User: The target is a DUF4362 domain-containing protein from Bacillaceae.

Target sequence: MIKIKKTSKLLGTVDMHGDIENIDRFKKFINNFDKGQKDSIRVIRYTTEGDPVLRDLEYDGEAIISTFDTRRDKYGKGSINTATCESIEEVETAERTDYLLDDCENIADHTILVIWK

Starting minibinder: MKPIKVKIFFKEVFGKPGAVIRVYNPEDDEEAYEIMKRIARKYFGKDVPRKPQTNYYLPSYAIFVPLD

A model of the two together, with the target as the first chain:
Amino acid sequence: MIKIKKTSKLLGTVDMHGDIENIDRFKKFINNFDKGQKDSIRVIRYTTEGDPVLRDLEYDGEAIISTFDTRRDKYGKGSINTATCESIEEVETAERTDYLLDDCENIADHTILVIWK
Amino acid sequence: MKPIKVKIFFKEVFGKPGAVIRVYNPEDDEEAYEIMKRIARKYFGKDVPRKPQTNYYLPSYAIFVPLD
Repeated sequence: MIKIKKTSKLLGTVDMHGDIENIDRFKKFINNFDKGQKDSIRVIRYTTEGDPVLRDLEYDGEAIISTFDTRRDKYGKGSINTATCESIEEVETAERTDYLLDDCENIADHTILVIWK
Repeated sequence: MKPIKVKIFFKEVFGKPGAVIRVYNPEDDEEAYEIMKRIARKYFGKDVPRKPQTNYYLPSYAIFVPLD
């Protein structure tokens, strides 16, 4: 997709160094995954330097296809990594909950989103 | 073992002026974080953010400290 419409808060979740917009869309995706129901979402996070990294998740009811696009990261080389994963792990501590892709083939980065308490 | 190196540069992130503190060759994440915290306090009078965003890649770590 070479152009994103101005309805971005309806299309995905955006994490600006821990300040998350449209978190309810992400929670809906997790709930659909838990119920075995198809869904897809874009999660956007930012590098320390403020460059966006995009993760597209497609759940088909059996597997999660993750496309991790770092081509906009000016610090790194930039790449597109596509991985197939079977599950999402939630790791909760006193300060935060990490959502991690698990049981994956060919994955470069497991972290979907970190929600701070 | 290479010596620890620190680079600081100023950048606008999310429309906010701030400093990026980058630590090279730390022993581990905890040492890098402690150095970042000390630098932020000493040179800018700021605490590091409660919700740090670090780099994905070793061997360096970086943090953005808003200065507004």

Advisor: The structures and outcomes here all come from computational prediction, not from experiment.

User: The first step changes the binder's lysine 11 to alanine, phenylalanine 14 to methionine, proline 52 to threonine and phenylalanine 64 to leucine. What happens?

Advisor: Lys11 rests against target Glu49, Phe14 against target Met16, His17 and Tyr46, and Pro52 against target Trp116, while Phe64 grazes target His17 and Thr48. The variant ranks far worse, with no reliable placement on the target. Losing so much packing at once may be the cause. The starting design remains the baseline.

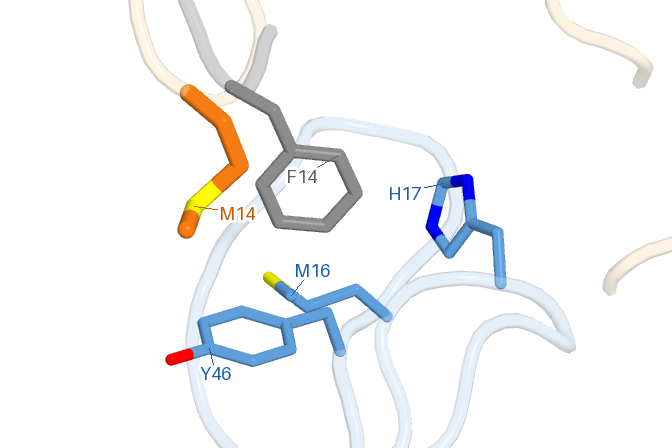
Phenylalanine 14 to methionine, overlaid on the earlier pose near target Met16, His17 and Tyr46, with the old side chain gray, the new one orange and target residues blue. Here and below, any dashes link polar atoms that lie close in one sampled model; the text follows the consensus of the predictions, so the two can differ.

User: What about proline 52 to isoleucine with alanine 62 to glycine?

Advisor: Pro52 lies in a loop against target Trp116, and Ala62, in the third strand, packs against target Thr48 and forms a backbone hydrogen bond with it. Predicted affinity is far higher, making this the baseline. Both new residues only brush those partners, but the binder shifts: its Phe9 meets target Glu49 and Tyr75, and its Arg22 trades packing on Tyr75 for a hydrogen bond to Thr48. The repositioning may explain the gain, though neither change can be credited alone.

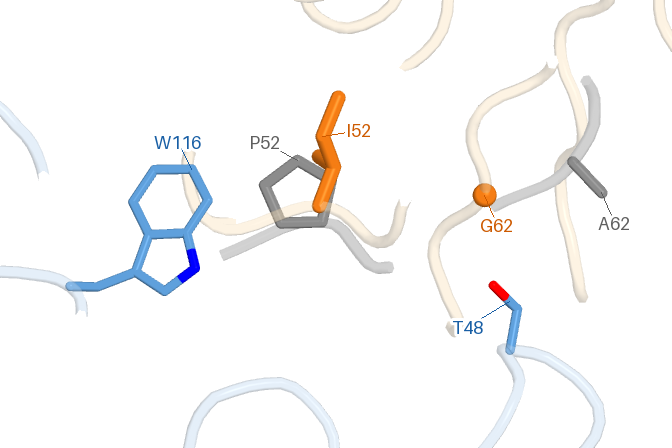
Proline 52 to isoleucine and alanine 62 to glycine, with target Thr48 and Trp116.

User: And lysine 51 to tryptophan with tyrosine 57 to glutamine?

Advisor: Both are loop residues. Lys51 forms a salt bridge with target Asp19 and touches target Gly18 and Trp116; Tyr57 hydrogen-bonds to the target's Tyr75 backbone and leans on its Gly76. The pair ranks far worse. Trp51 packs against target His17 and Trp116, and Gln57 bonds to target Asp73, but salt bridges to target Asp19, Glu95 and Arg96 disappear. The extra bulk probably cannot replace that charge pairing.

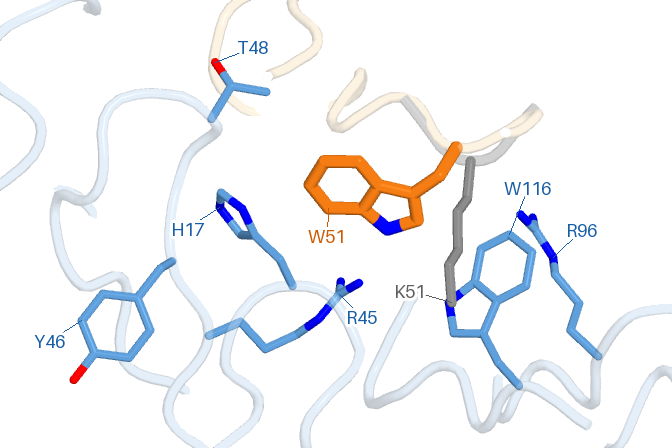
Lysine 51 to tryptophan near target His17 and Trp116, with the old binder overlaid on the new pose.

User: Next come phenylalanine 9 to isoleucine, tyrosine 57 to glutamate, glycine 62 to alanine and proline 66 to aspartate.

Advisor: Phe9 touches target Glu49 and Tyr75, Tyr57 holds target Tyr75 and Gly76, Gly62 skims target Thr48, and Pro66 has no consistent partner. Predicted affinity is lower, so the baseline stays. Ile9 keeps only Tyr75, Glu57 moves to target Lys77, Ala62 packs on Thr48, and Asp66 finds nothing. Lost salt bridges to target Asp19 and Arg96 may account for the drop.

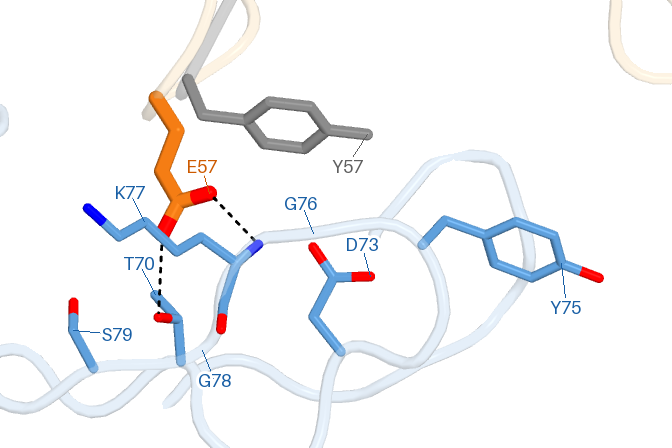
Tyrosine 57 to glutamate, with target Asp73, Tyr75, Gly76 and Lys77.

User: How does phenylalanine 64 to tyrosine fare?

Advisor: Phe64, in the third strand, makes only glancing contact with target His17 and Thr48. The tyrosine version ranks far worse. It packs against His17, but binder Asp29 loses its salt bridge to target Arg96. The added hydroxyl may disturb how the binder sits, though the contacts hardly explain so large a fall.

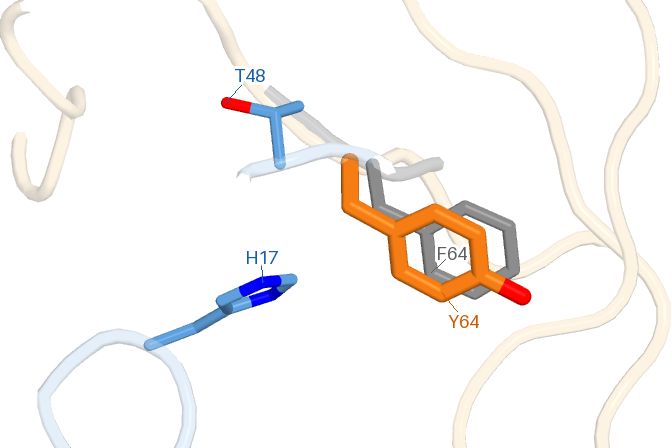
Phenylalanine 64 to tyrosine, with target His17 and Thr48.

User: What about tyrosine 57 to glutamate on its own?

Advisor: Tyr57 bonds to the target's Tyr75 backbone and rests on its Gly76. With glutamate, predicted affinity is higher, and this becomes the baseline. Glu57 itself sits near the like-charged target Asp73, so the benefit is probably indirect. Binder Lys11 gains a hydrogen bond to the target's Glu49 backbone, binder Thr54 gains one to target Arg45, and binder Val20 reaches Glu49, although binder Arg22 releases target Thr48.

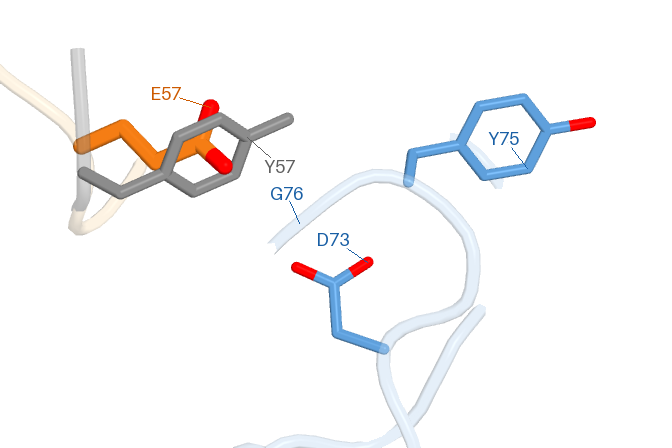
Tyrosine 57 to glutamate, with target Asp73, Tyr75 and Gly76.

User: And phenylalanine 9 to isoleucine alone?

Advisor: Phe9, in the first strand, lies against target Glu49 and Tyr75. This step ranks far worse. Ile9 reaches only Tyr75, and the binder's loop loses contacts with target Gly18, Arg45 and Trp116. In this baseline, the broad ring seems to help steady the pose.

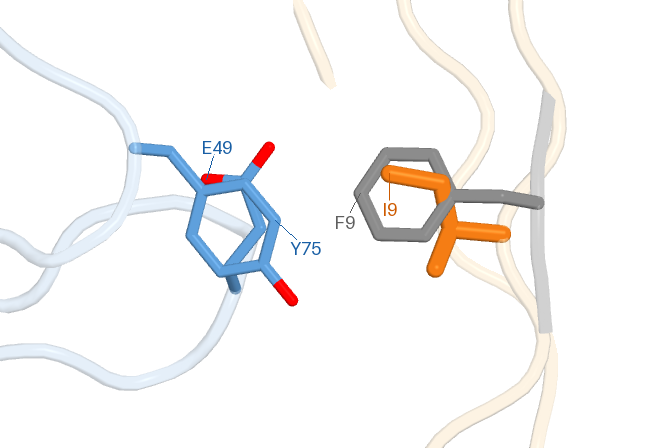
Phenylalanine 9 to isoleucine, with target Glu49 and Tyr75.

User: Now take lysine 11 to alanine, valine 20 to alanine, arginine 22 to lysine and phenylalanine 64 to glutamine.

Advisor: Lys11, Val20 and Arg22 surround target Glu49, offering a hydrogen bond to its backbone, packing and a salt bridge, respectively. Lys11 also touches target Tyr75, Val20 touches target Thr48, and Phe64 grazes target His17 and Thr48. Predicted affinity is far lower, and no dependable pose emerges. Stripping the cluster around Glu49 is a plausible cause, but the changes cannot be separated.

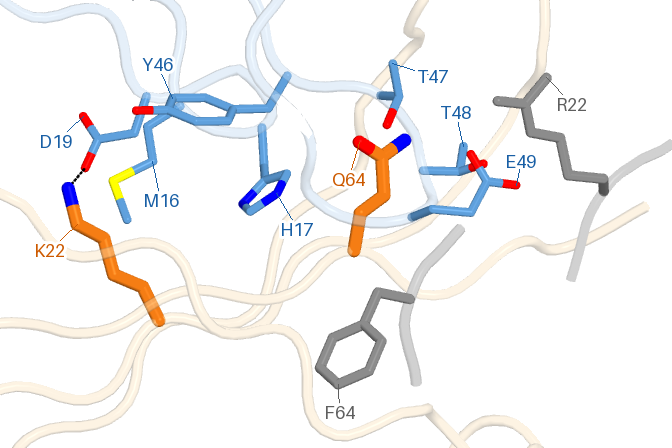
Phenylalanine 64 to glutamine and arginine 22 to lysine, with target His17, Thr48 and Glu49.

User: What does leucine 58 to isoleucine do?

Advisor: Leu58 is a loop residue with no lasting target contact. The variant ranks worse. Ile58 has no partner either, yet hydrogen bonds to target Glu49 and Arg45 vanish. Branching closer to the backbone may alter the loop's shape.

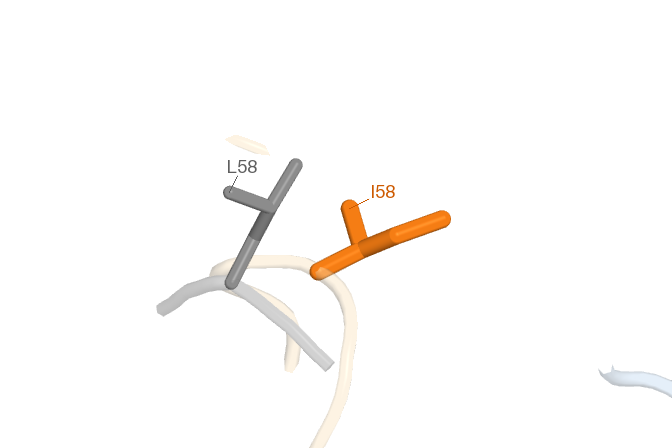
Leucine 58 to isoleucine, with no target residue near enough to draw.

User: And next door, proline 59 to asparagine?

Advisor: Pro59 also lacks a regular partner on the target. Predicted affinity comes out lower. Asn59 stays unengaged, and although binder Gly62 gains a backbone bond to target Thr48, binder Lys51 loses target Gly18 and Asp19, and binder Lys11 loses its bond to target Glu49. Proline's rigidity probably helps organize the loop.

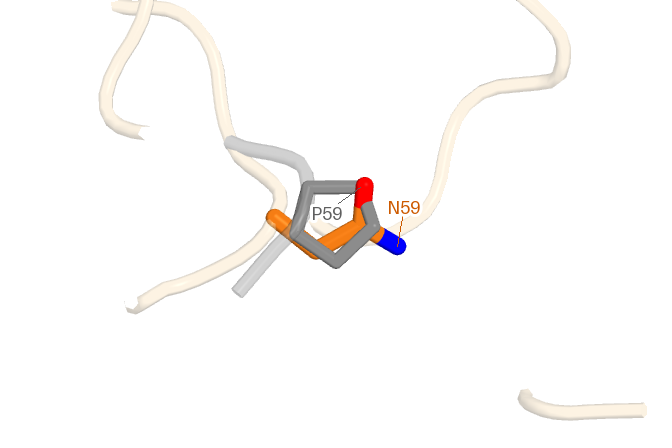
Proline 59 to asparagine, with the old binder overlaid on the new pose and no target residue within drawing range.

User: What about arginine 50 to tyrosine, asparagine 55 to glutamine, isoleucine 63 to threonine and phenylalanine 64 to asparagine?

Advisor: Arg50 pairs with target Glu95 and packs on target Trp116, while Asn55 hydrogen-bonds to target Thr48. Ile63 and Phe64 brush Thr48, and Phe64 also brushes target His17. The combination ranks far worse and cannot be placed with confidence. Removing a charge pair while making two hydrophobic strand residues polar could harm both interface and fold.

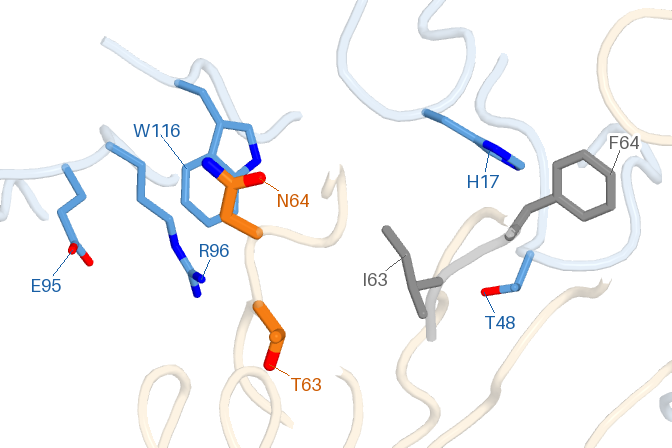
Phenylalanine 64 to asparagine and isoleucine 63 to threonine, overlaid on the earlier pose near target His17 and Thr48.

User: Then come phenylalanine 9 to isoleucine, aspartate 29 to glutamate, threonine 54 to arginine and glycine 62 to alanine.

Advisor: Phe9 touches target Glu49 and Tyr75. Asp29, in the helix, pairs with target Arg96 but lies near the negative target Glu95. Thr54 bonds to target Arg45, and Gly62 skims target Thr48. Predicted affinity is higher, and all four changes enter the baseline.

Glu29 keeps Arg96 without the close approach to Glu95, Arg54 pairs with target Asp109 and bonds to target Thr111, Ala62 packs on Thr48, and Ile9 retains Tyr75. Binder Gln53 also gains a bond to the Thr48 backbone. Better charge matching may help, but no change is isolated. Since Ile9 ranks far worse alone, the others may be compensating for it.

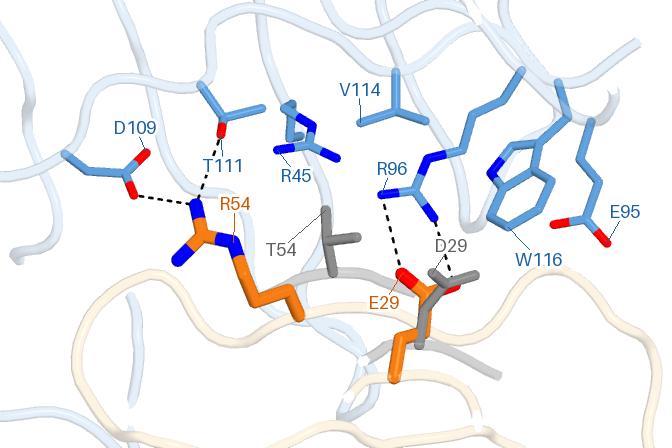
Aspartate 29 to glutamate and threonine 54 to arginine, with target Glu95, Arg96, Asp109 and Thr111.

User: How about lysine 51 to valine?

Advisor: Lys51 pairs with target Asp19 and lies against target Trp116. Valine ranks far worse. It packs on target His17 and Trp116 but cannot form the salt bridge, and those to target Glu95 and Arg96 go too. This echoes the step containing tryptophan here, suggesting that the position needs a positive charge as well as packing.

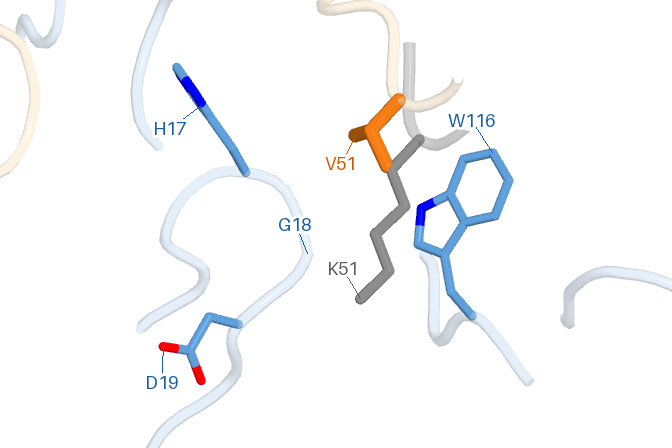
Lysine 51 to valine, with target His17, Asp19 and Trp116.

User: And alanine 62 to threonine?

Advisor: Ala62 rests its methyl group against target Thr48. Predicted affinity is far lower, with no trustworthy pose. Both glycine and alanine appear here in baselines, so a larger, branched side chain probably lacks room.

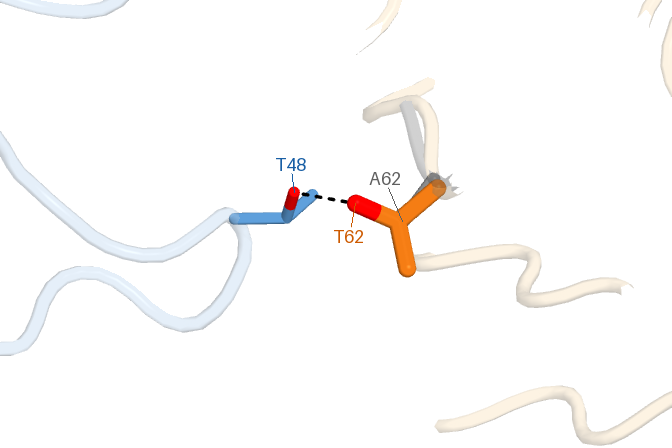
Alanine 62 to threonine, with target Thr48.

User: What about proline 17 to lysine, arginine 41 to lysine, arginine 54 to glutamine and isoleucine 63 to valine?

Advisor: Binder Pro17 and Arg41 have no stable target contacts, Arg54 holds target Asp109 and Thr111, and Ile63 grazes target Thr48. The variant ranks about the same, and the baseline stands. Both lysines stay unengaged, Val63 still grazes Thr48, and Gln54 loses both partners. Arg54's salt bridge therefore seems dispensable, unless another change offsets its loss.

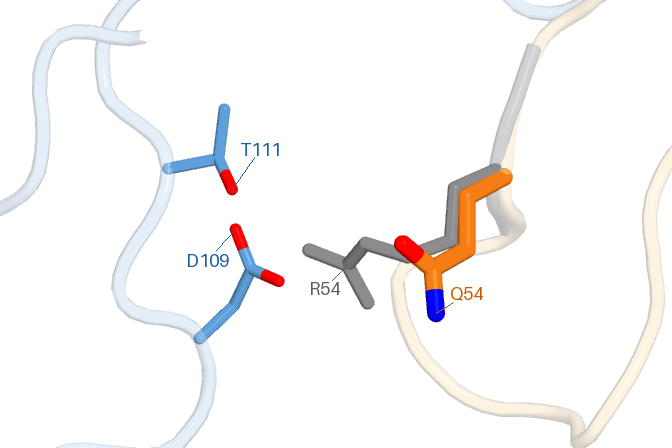
Arginine 54 to glutamine, with target Asp109 and Thr111.

User: And isoleucine 63 to tyrosine?

Advisor: Ile63 only just reaches target Thr48. The change ranks worse. Tyr63 gains no further contact, while binder Lys51 loses target Asp19 and binder Glu57 loses its bond to target Lys77. The bulky ring may displace the neighboring loop.

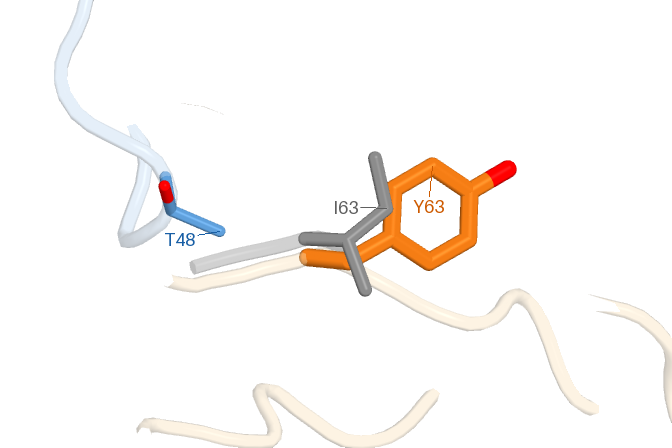
Isoleucine 63 to tyrosine, with target Thr48.

User: What happens with glutamate 57 to arginine?

Advisor: In this baseline, Glu57 packs against target Lys77 and bonds to its backbone. Predicted affinity is far lower with arginine, even though Arg57 forms salt bridges with target Glu49 and Asp73 and touches target Tyr75. Binder Gln53 loses its bond to the target's Thr48 backbone, so the new pairing may pull the loop out of position.

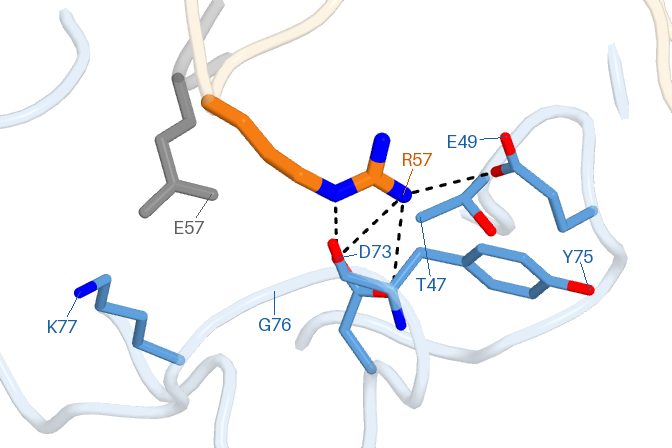
Glutamate 57 to arginine, with target Glu49, Asp73, Tyr75 and Lys77.

User: And glutamate 29 to arginine with arginine 54 to aspartate?

Advisor: Glu29 pairs with target Arg96, and Arg54 with target Asp109, also bonding to target Thr111. The variant ranks far worse and has no convincing pose. Each reversal would bring like charges together, and repulsion plausibly costs more than simply removing a salt bridge.

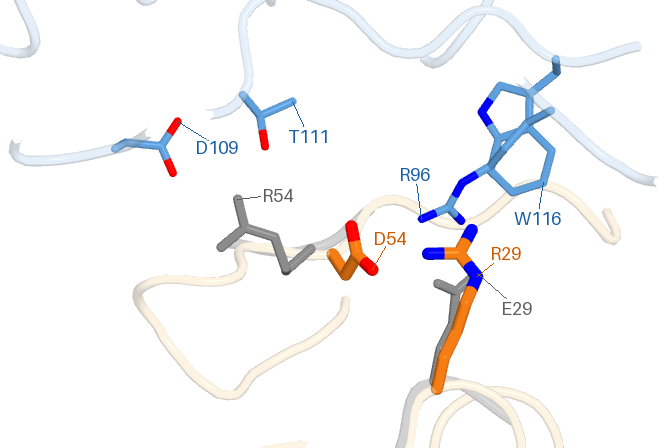
Arginine 54 to aspartate and glutamate 29 to arginine, overlaid on the earlier pose near target Arg96, Asp109 and Thr111.

User: What about arginine 50 to glutamate, glutamine 53 to tryptophan, tyrosine 56 to phenylalanine and alanine 62 to isoleucine?

Advisor: Arg50 pairs with target Glu95. Gln53 touches target His17 and bonds to target Tyr46 and Thr48. Tyr56 nestles among target Val53, Phe68, Thr70, Asp73 and Asp109, hydrogen-bonding to Asp73, and Ala62 meets Thr48. Predicted affinity is far lower, with the pose unresolved. Charge repulsion, lost hydrogen bonds and crowding could each contribute, and the baseline holds.

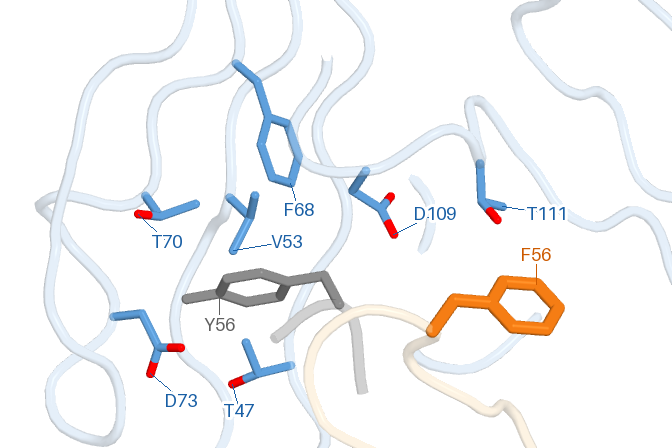
Tyrosine 56 to phenylalanine, overlaid on the earlier pose near target Val53, Phe68, Thr70, Asp73 and Asp109.

User: Which design is best overall?

Advisor: The baseline from step twelve, which ranks far better than the start. It carries Ile9, Glu29, Ile52, Arg54 and Glu57, with position 62 back at alanine.

Final sequence: MKPIKVKIIFKEVFGKPGAVIRVYNPEDEEEAYEIMKRIARKYFGKDVPRKIQRNYELPSYAIFVPLD

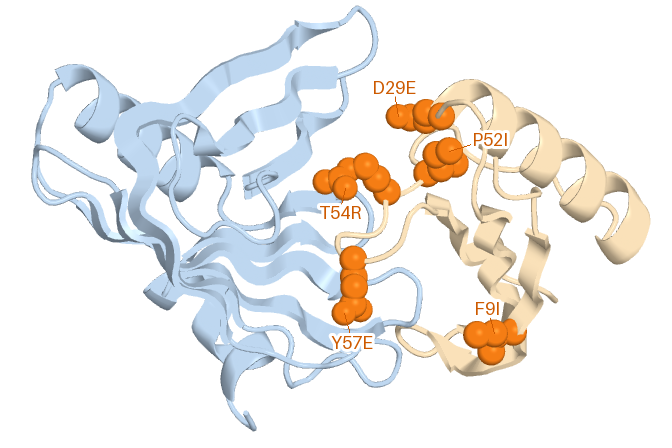
The final complex, with the target pale blue, the binder pale orange and side chains that differ from the start as orange spheres.

User: What does this target want from a binder?

Advisor: The predictions favor a close fit around target Thr48 and Glu49, supplied by binder Lys11, Val13, Val20, Arg22, a hydrogen-bonding Gln53 and a tiny residue at 62. Binder Phe14 covers target Met16, His17 and Tyr46, and binder Tyr56 fills the patch by target Phe68 and Asp73, though neither is tested alone.

They also favor matched charges on the binder: lysine at 51 for target Asp19, arginine at 50 for target Glu95, and an acid at 29 for target Arg96. Glutamate is preferred at 57, while arginine at 54 appears optional.

They disfavor reversing those charges, a hydrophobic residue at 51, branching at 62, and tyrosine at 63 or 64. Isoleucine at 9 appears acceptable only with suitable accompanying changes, and binder Leu58 and Pro59 are best kept despite having no steady contact with the target.